Researcher: The target is the chaperone NapD from Burkholderiales: MTLPPTSGSSPPAELAPEIHIAGVLVHCRPAALARVERSVAALERAEPFQSSDDGKLVVVVESASSAGVVETIDAMRELPGVLDVSLVYQHAEPASSLEQEIDP

The starting binder is a nanobody: QVQLQESGGGLVQAGGSLRLSCAASGSTYLIVLMGWYRQAPGKQRELVAVIGLGEINYADSVKGRFTISRDNAKNTVYLQMDSLRPEDTAVYYCNAQTFPNLNEHYWGQGTQVTVSS

With both chains numbered sequentially, where does it sit?

Modeller: On NapD's strands, with its CDRs against hydrophobic Ile19, Ile21, Phe49 and Val60, near acidic Glu62. All structures and binding effects here are computed, not measured. Changed residues are always the binder's, and the partners they touch are NapD's.

Researcher: What do L53F, I56F and N103Y do?

Modeller: In CDR2, Leu53 packs against Val60 and Glu62, while Ile56 grazes Ile19. CDR3's Asn103 brushes Tyr89 and His91. The variant is predicted to be deleterious. No reliable pose emerges, so crowding by the rings is only a guess.

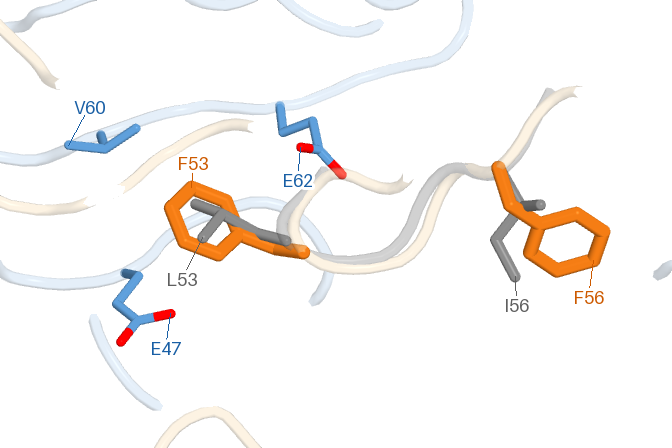
L53F and I56F overlaid near Val60 and Glu62, with old side chains gray, new ones orange and target residues blue. Dashes in these pictures mark polar contacts in a single prediction; the discussion ignores those that don't recur across predictions.

Researcher: And L33F with V50F?

Modeller: CDR1's Leu33 rests on Ile19, which CDR2's Val50 just reaches. Predicted affinity decreases sharply. The pose is uncertain; perhaps two rings cannot share that space.

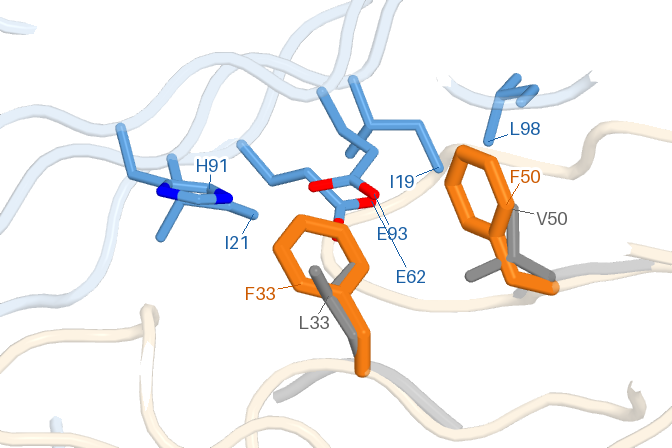
L33F and V50F overlaid near target Ile19 and Ile21.

Researcher: What about E55L, I56T and Q97R?

Modeller: Glu55 lies against Ile19, Glu62, Ser63 and Ala64, putting two negative charges close together. Ile56 skims Ile19, and CDR3's Gln97 skims His91 and Glu93. These changes are expected to enhance affinity, and become the baseline. In a shifted pose, Leu55 keeps the packing and a backbone hydrogen bond to Glu62 without the repulsion. Thr56 hydrogen-bonds to the backbone at Glu14 and Ala16. Arg97 bonds to His91 and forms a salt bridge with Glu93. Better charge matching probably helps, though no change is tested alone.

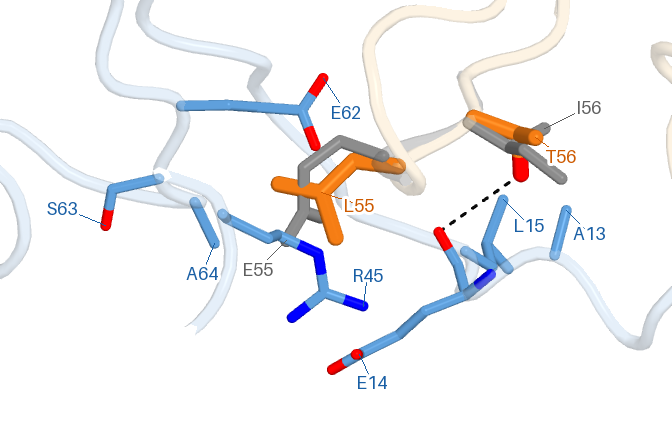
E55L and I56T near target Glu14 and Glu62, with the old binder overlaid on the new pose.

Researcher: How do L30G and N57D fare?

Modeller: CDR1's Leu30 packs on Phe49, and Asn57 hydrogen-bonds to the backbone of Ala16 and Pro17. Predicted affinity increases, so both carry forward. Gly30 and Asp57 hardly touch NapD, but the pose moves and binder Leu102 regains a backbone bond to Tyr89 that the previous shift removed. That may contribute; the local contacts don't explain the gain.

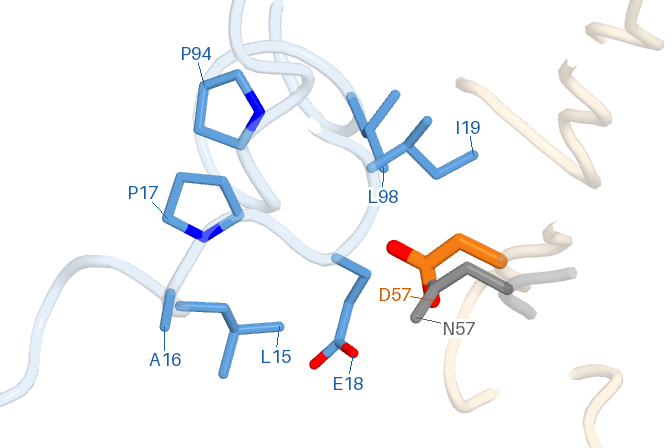
N57D near target Ala16, Pro17 and Ile19.

Researcher: Suppose we make L55R, L102F and N103G?

Modeller: Leu55 covers Ile19 and Glu62 through Ala64. CDR3's Leu102 packs against Ile21, Tyr89 and His91, and Asn103 brushes His91. The combination is predicted to be strongly deleterious. Arg55 gains a salt bridge with Glu62 but leaves Ile19, and Gly103 makes no steady contact. Binder residues 100 and 102 lose their backbone bonds to Tyr89, which may outweigh the new charge pair.

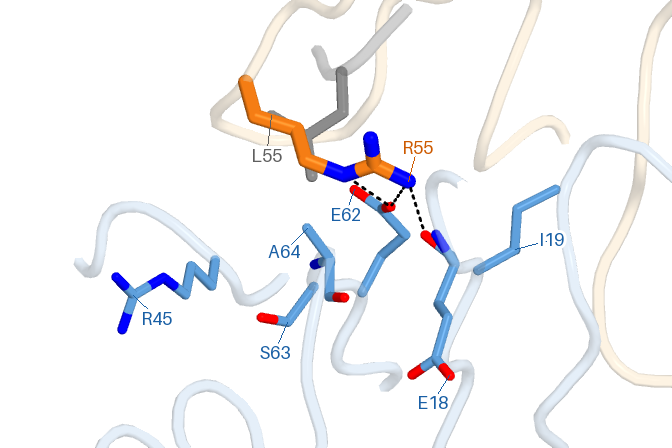
L55R near target Ile19 and Glu62.

Researcher: What happens with Y29F and T56K?

Modeller: CDR1's Tyr29 packs on Phe49 and hydrogen-bonds to its backbone; Thr56 now only grazes Ile19. Expected affinity falls steeply, with no dependable pose. Phenylalanine lacks the hydroxyl that likely makes that bond, although the lysine could also be responsible.

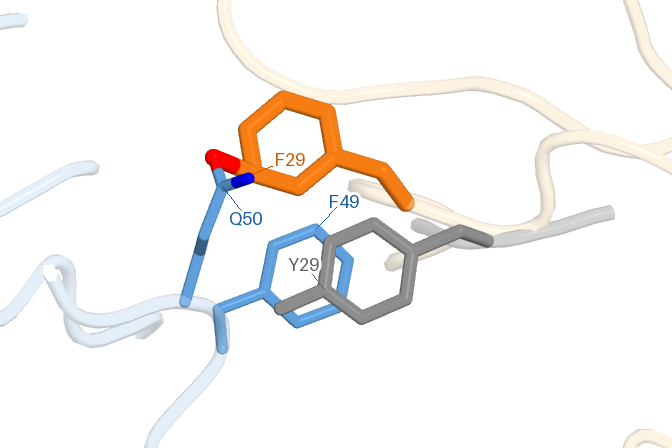
Y29F near target Phe49 and Gln50.

Researcher: And Y29I with R97K?

Modeller: Tyr29 holds Phe49, and Arg97 pairs with Glu93. This is expected to reduce affinity greatly. Lys97 keeps the salt bridge, whereas Ile29 scarcely reaches Phe49, making the missing tyrosine the likelier cause. Binder Leu102 also loses its Tyr89 bond as the pose shifts.

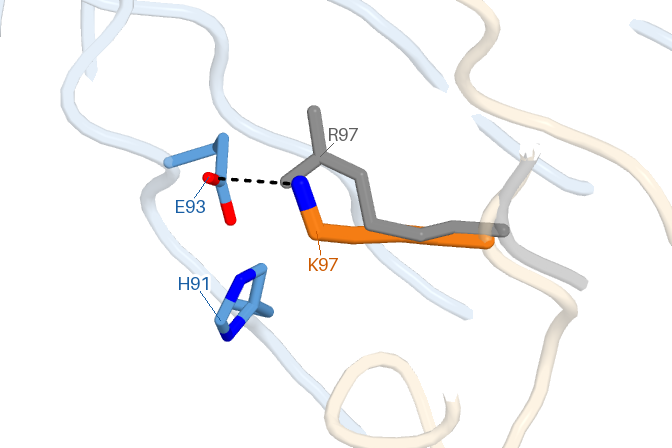
R97K near target His91 and Glu93.

Researcher: What of L33Y, L53I and L102F?

Modeller: Leu33 lightly touches Ile19 and Ile21, Leu53 sits on Val60 and Glu62, and Leu102 spans Ile21, Tyr89 and His91. Predicted affinity decreases substantially. Tyr33 adds packing and a hydrogen bond to Glu62, and Ile53 extends to Arg45 through Glu47. However, Phe102 again lets go of Tyr89, and binder Asp57 approaches target Glu99. Those costs may exceed the gains.

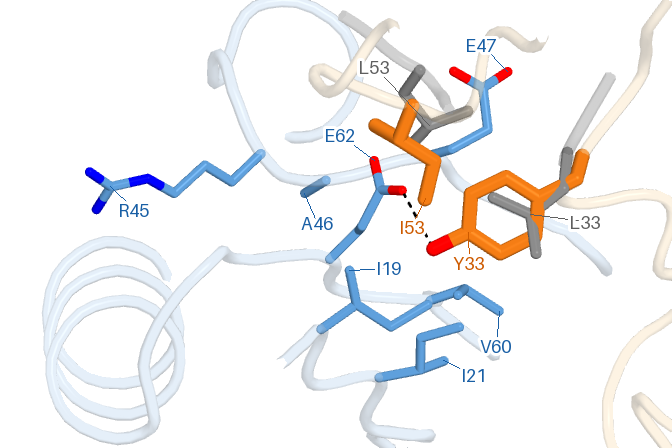
L53I and L33Y near target Ile19, Val60 and Glu62.

Researcher: How about Y29A and V50F?

Modeller: Tyr29 lies on Phe49, while Val50 skims Ile19 and Glu93. The pair is predicted to be highly deleterious. No pose is trustworthy, but alanine can supply neither tyrosine's ring nor its hydroxyl.

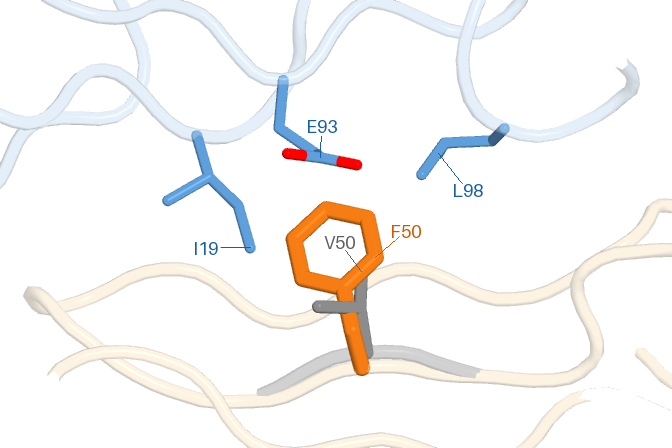
V50F overlaid near target Ile19 and Glu93.

Researcher: Take G30K, G52A and F99L.

Modeller: Gly30 brushes Phe49, and CDR2's Gly52 brushes Ile19 and Glu62. CDR3's Phe99 covers Gly23, Phe49, Val58, Val60 and Tyr89. A large decrease in affinity is predicted, and the placement is unresolved. Target Gly23 has no side chain, plausibly leaving a hollow that a flat ring fills better than leucine.

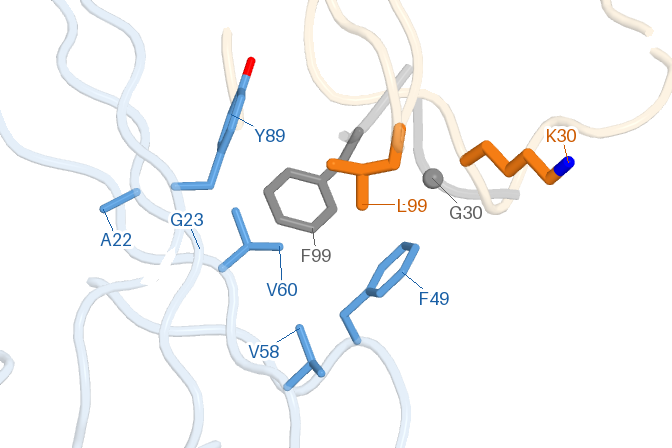
F99L and G30K overlaid near target Gly23 and Phe49.

Researcher: What follows from Y29K, L55H and L102N?

Modeller: The old residues pack on Phe49, Ile19 and Ile21, respectively, among others. The changes are expected to reduce affinity severely. Without a credible pose, I can only infer that polar replacements suit these hydrophobic partners poorly.

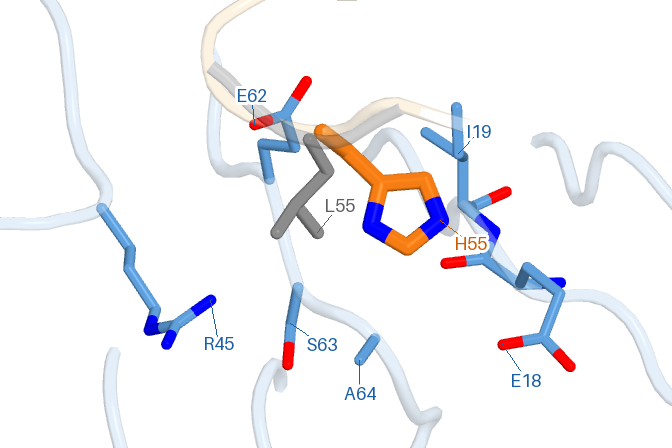
L55H overlaid near target Ile19 and Glu62.

Researcher: And V50A, D57E and F99H?

Modeller: Val50 and Asp57 graze Ile19, while Phe99 occupies the patch around Gly23. Predicted affinity drops markedly, and no clear pose forms. Histidine retains a ring, but may be too small and polar there.

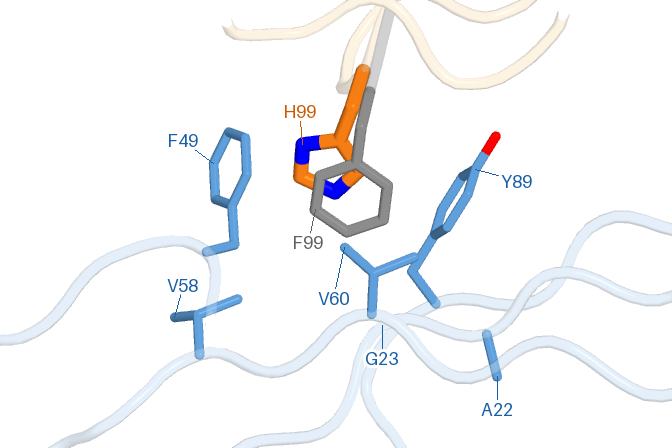
F99H overlaid near target Gly23, Val58 and Val60.

Researcher: What about G30F, G52A and F99M?

Modeller: Both glycines make only glancing contact, beside Phe99's broad packing. This set is predicted to be very deleterious, with no settled pose. Flexible methionine may not replace the ring, or the glycine positions may lack room.

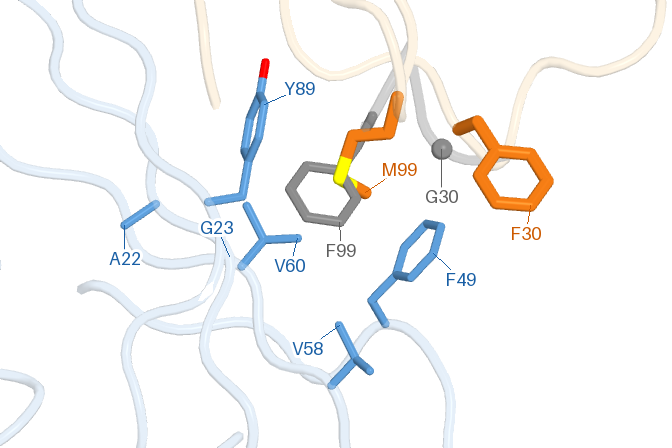
F99M and G30F overlaid near target Phe49 and Val60.

Researcher: Then Y29E with V50I?

Modeller: Tyr29 bonds to Phe49, and Val50 sits at the edge of Ile19 and Glu93. Expected affinity decreases sharply. The pose is unreliable, but losing tyrosine's packing would fit the other variants at 29.

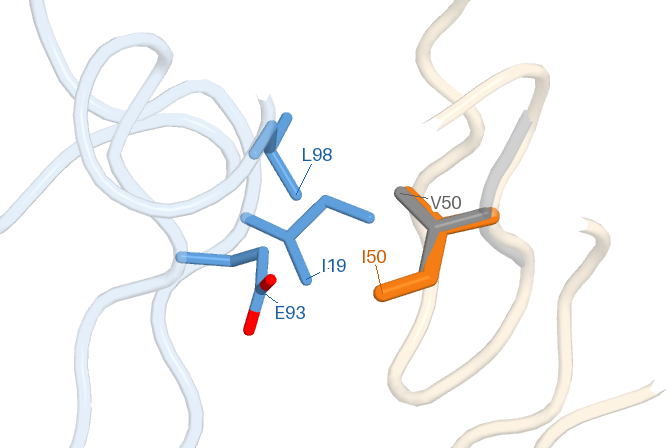
V50I overlaid near target Ile19 and Glu93.

Researcher: How do V32I, G54R and T98R compare?

Modeller: CDR1's Val32 packs on Ile21 and Val60, Gly54 makes a backbone bond to Glu62, and CDR3's Thr98 has no steady partner. Together they are predicted to be beneficial, and form the new baseline. Arg54 keeps that bond and adds one to Glu44's backbone. Ile32 only brushes Ile21, and Arg98 has no stable contact. The added bond and positive charge near an acidic surface may help, though neither is isolated.

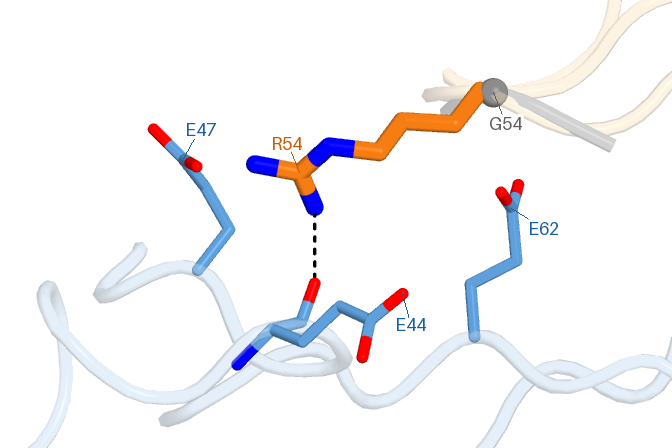
G54R near target Glu44, Glu47 and Glu62.

Researcher: What do T56L, D57E and N101D give?

Modeller: Thr56 skims Ile19, Asp57 now lies against like-charged Glu18, and CDR3's Asn101 brushes Tyr89. Predicted affinity decreases. Leu56 loses contact, Glu57 moves onto Pro17, and Asp101 still grazes Tyr89. The shifted pose costs binder Tyr29 its hydrogen bond and trims binder Phe99's packing, which may explain the decline.

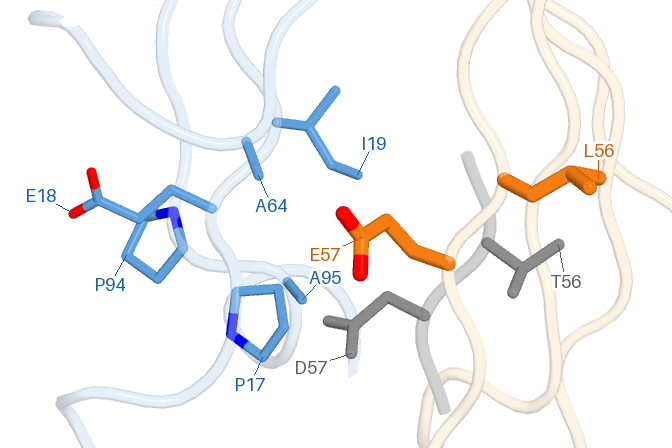
D57E and T56L near target Pro17, Glu18 and Ile19.

Researcher: And L55N, R97M and N103R?

Modeller: Leu55 packs from Ile19 to Ala64, Arg97 bridges to Glu93, and Asn103 skims Tyr89 and His91. They are expected to reduce affinity considerably. No convincing pose appears, but methionine cannot form the salt bridge and asparagine probably packs less well.

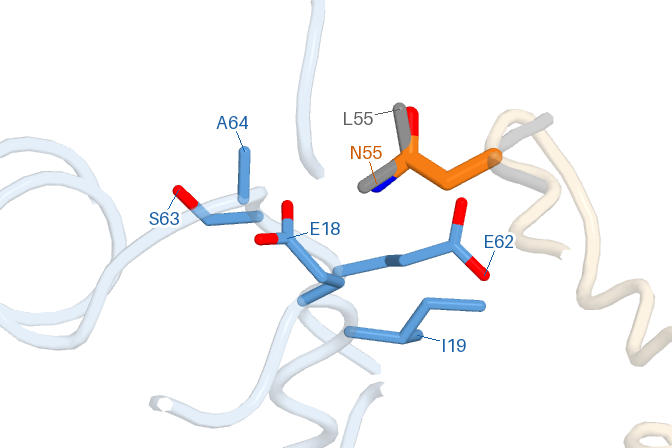
L55N overlaid near target Ile19, Glu62 and Ala64.

Researcher: What about L53R, P100M and L102H?

Modeller: Leu53 rests on Val60 and Glu62. CDR3's Pro100 and Leu102 both make backbone bonds to Tyr89, and Leu102 also packs on Ile21. The variant is predicted to be deleterious. Arg53 gains a salt bridge with Glu47 but leaves Val60. Met100 packs on Tyr89 without the backbone bond, and His102 bonds to Tyr89 and His91 but leaves Ile21. The new polar contacts apparently don't repay those losses.

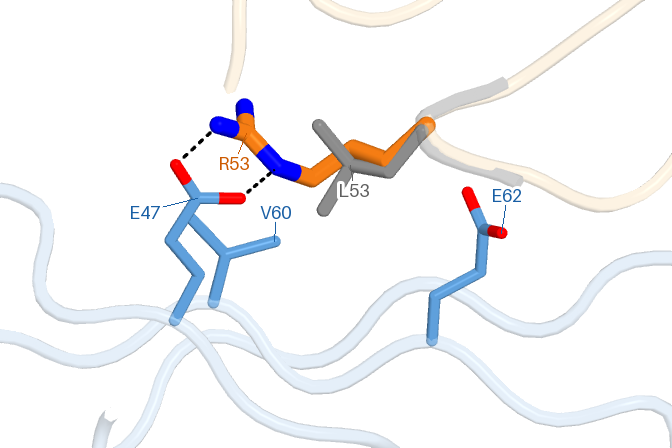
L53R near target Glu47, Val60 and Glu62.

Researcher: Which design comes out best?

Modeller: The baseline carrying L30G, V32I, G54R, E55L, I56T, N57D, Q97R and T98R. Its predicted affinity is far above the start's, and its modelled interface is confident: QVQLQESGGGLVQAGGSLRLSCAASGSTYGIILMGWYRQAPGKQRELVAVIGLRLTDYADSVKGRFTISRDNAKNTVYLQMDSLRPEDTAVYYCNARRFPNLNEHYWGQGTQVTVSS

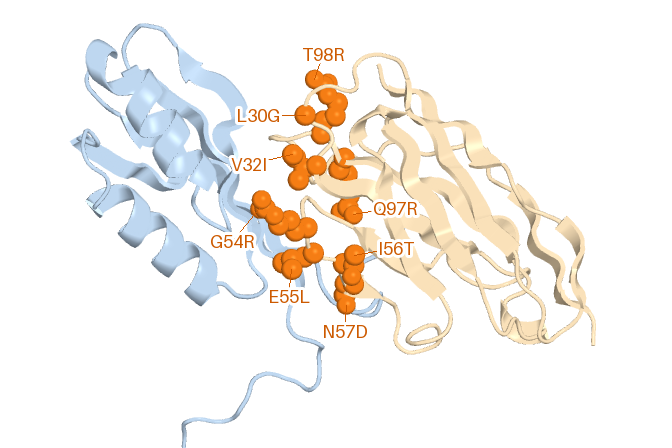
The final complex, with target pale blue, binder pale orange and changed side chains as orange spheres.

Researcher: So what does NapD want from a binder?

Modeller: The predictions favor a hydrophobic core: binder Tyr29 on Phe49, Phe99 over Gly23, Val58 and Val60, and leucines at 53, 55 and 102 against Val60, Ile19 and Ile21. Backbone bonds secure it, from binder residues 53 to 55 to Glu62, and from Pro100 and Leu102 to Tyr89. At the rim, they favor Arg97 facing Glu93 and Arg54 reaching Glu44.

They disfavor an acid at 55, losing either aromatic ring, and trading leucine packing for polar contacts. Replacing binder Val50 or Gly52 also appears risky. Because the changes come in groups, each positional preference remains an inference.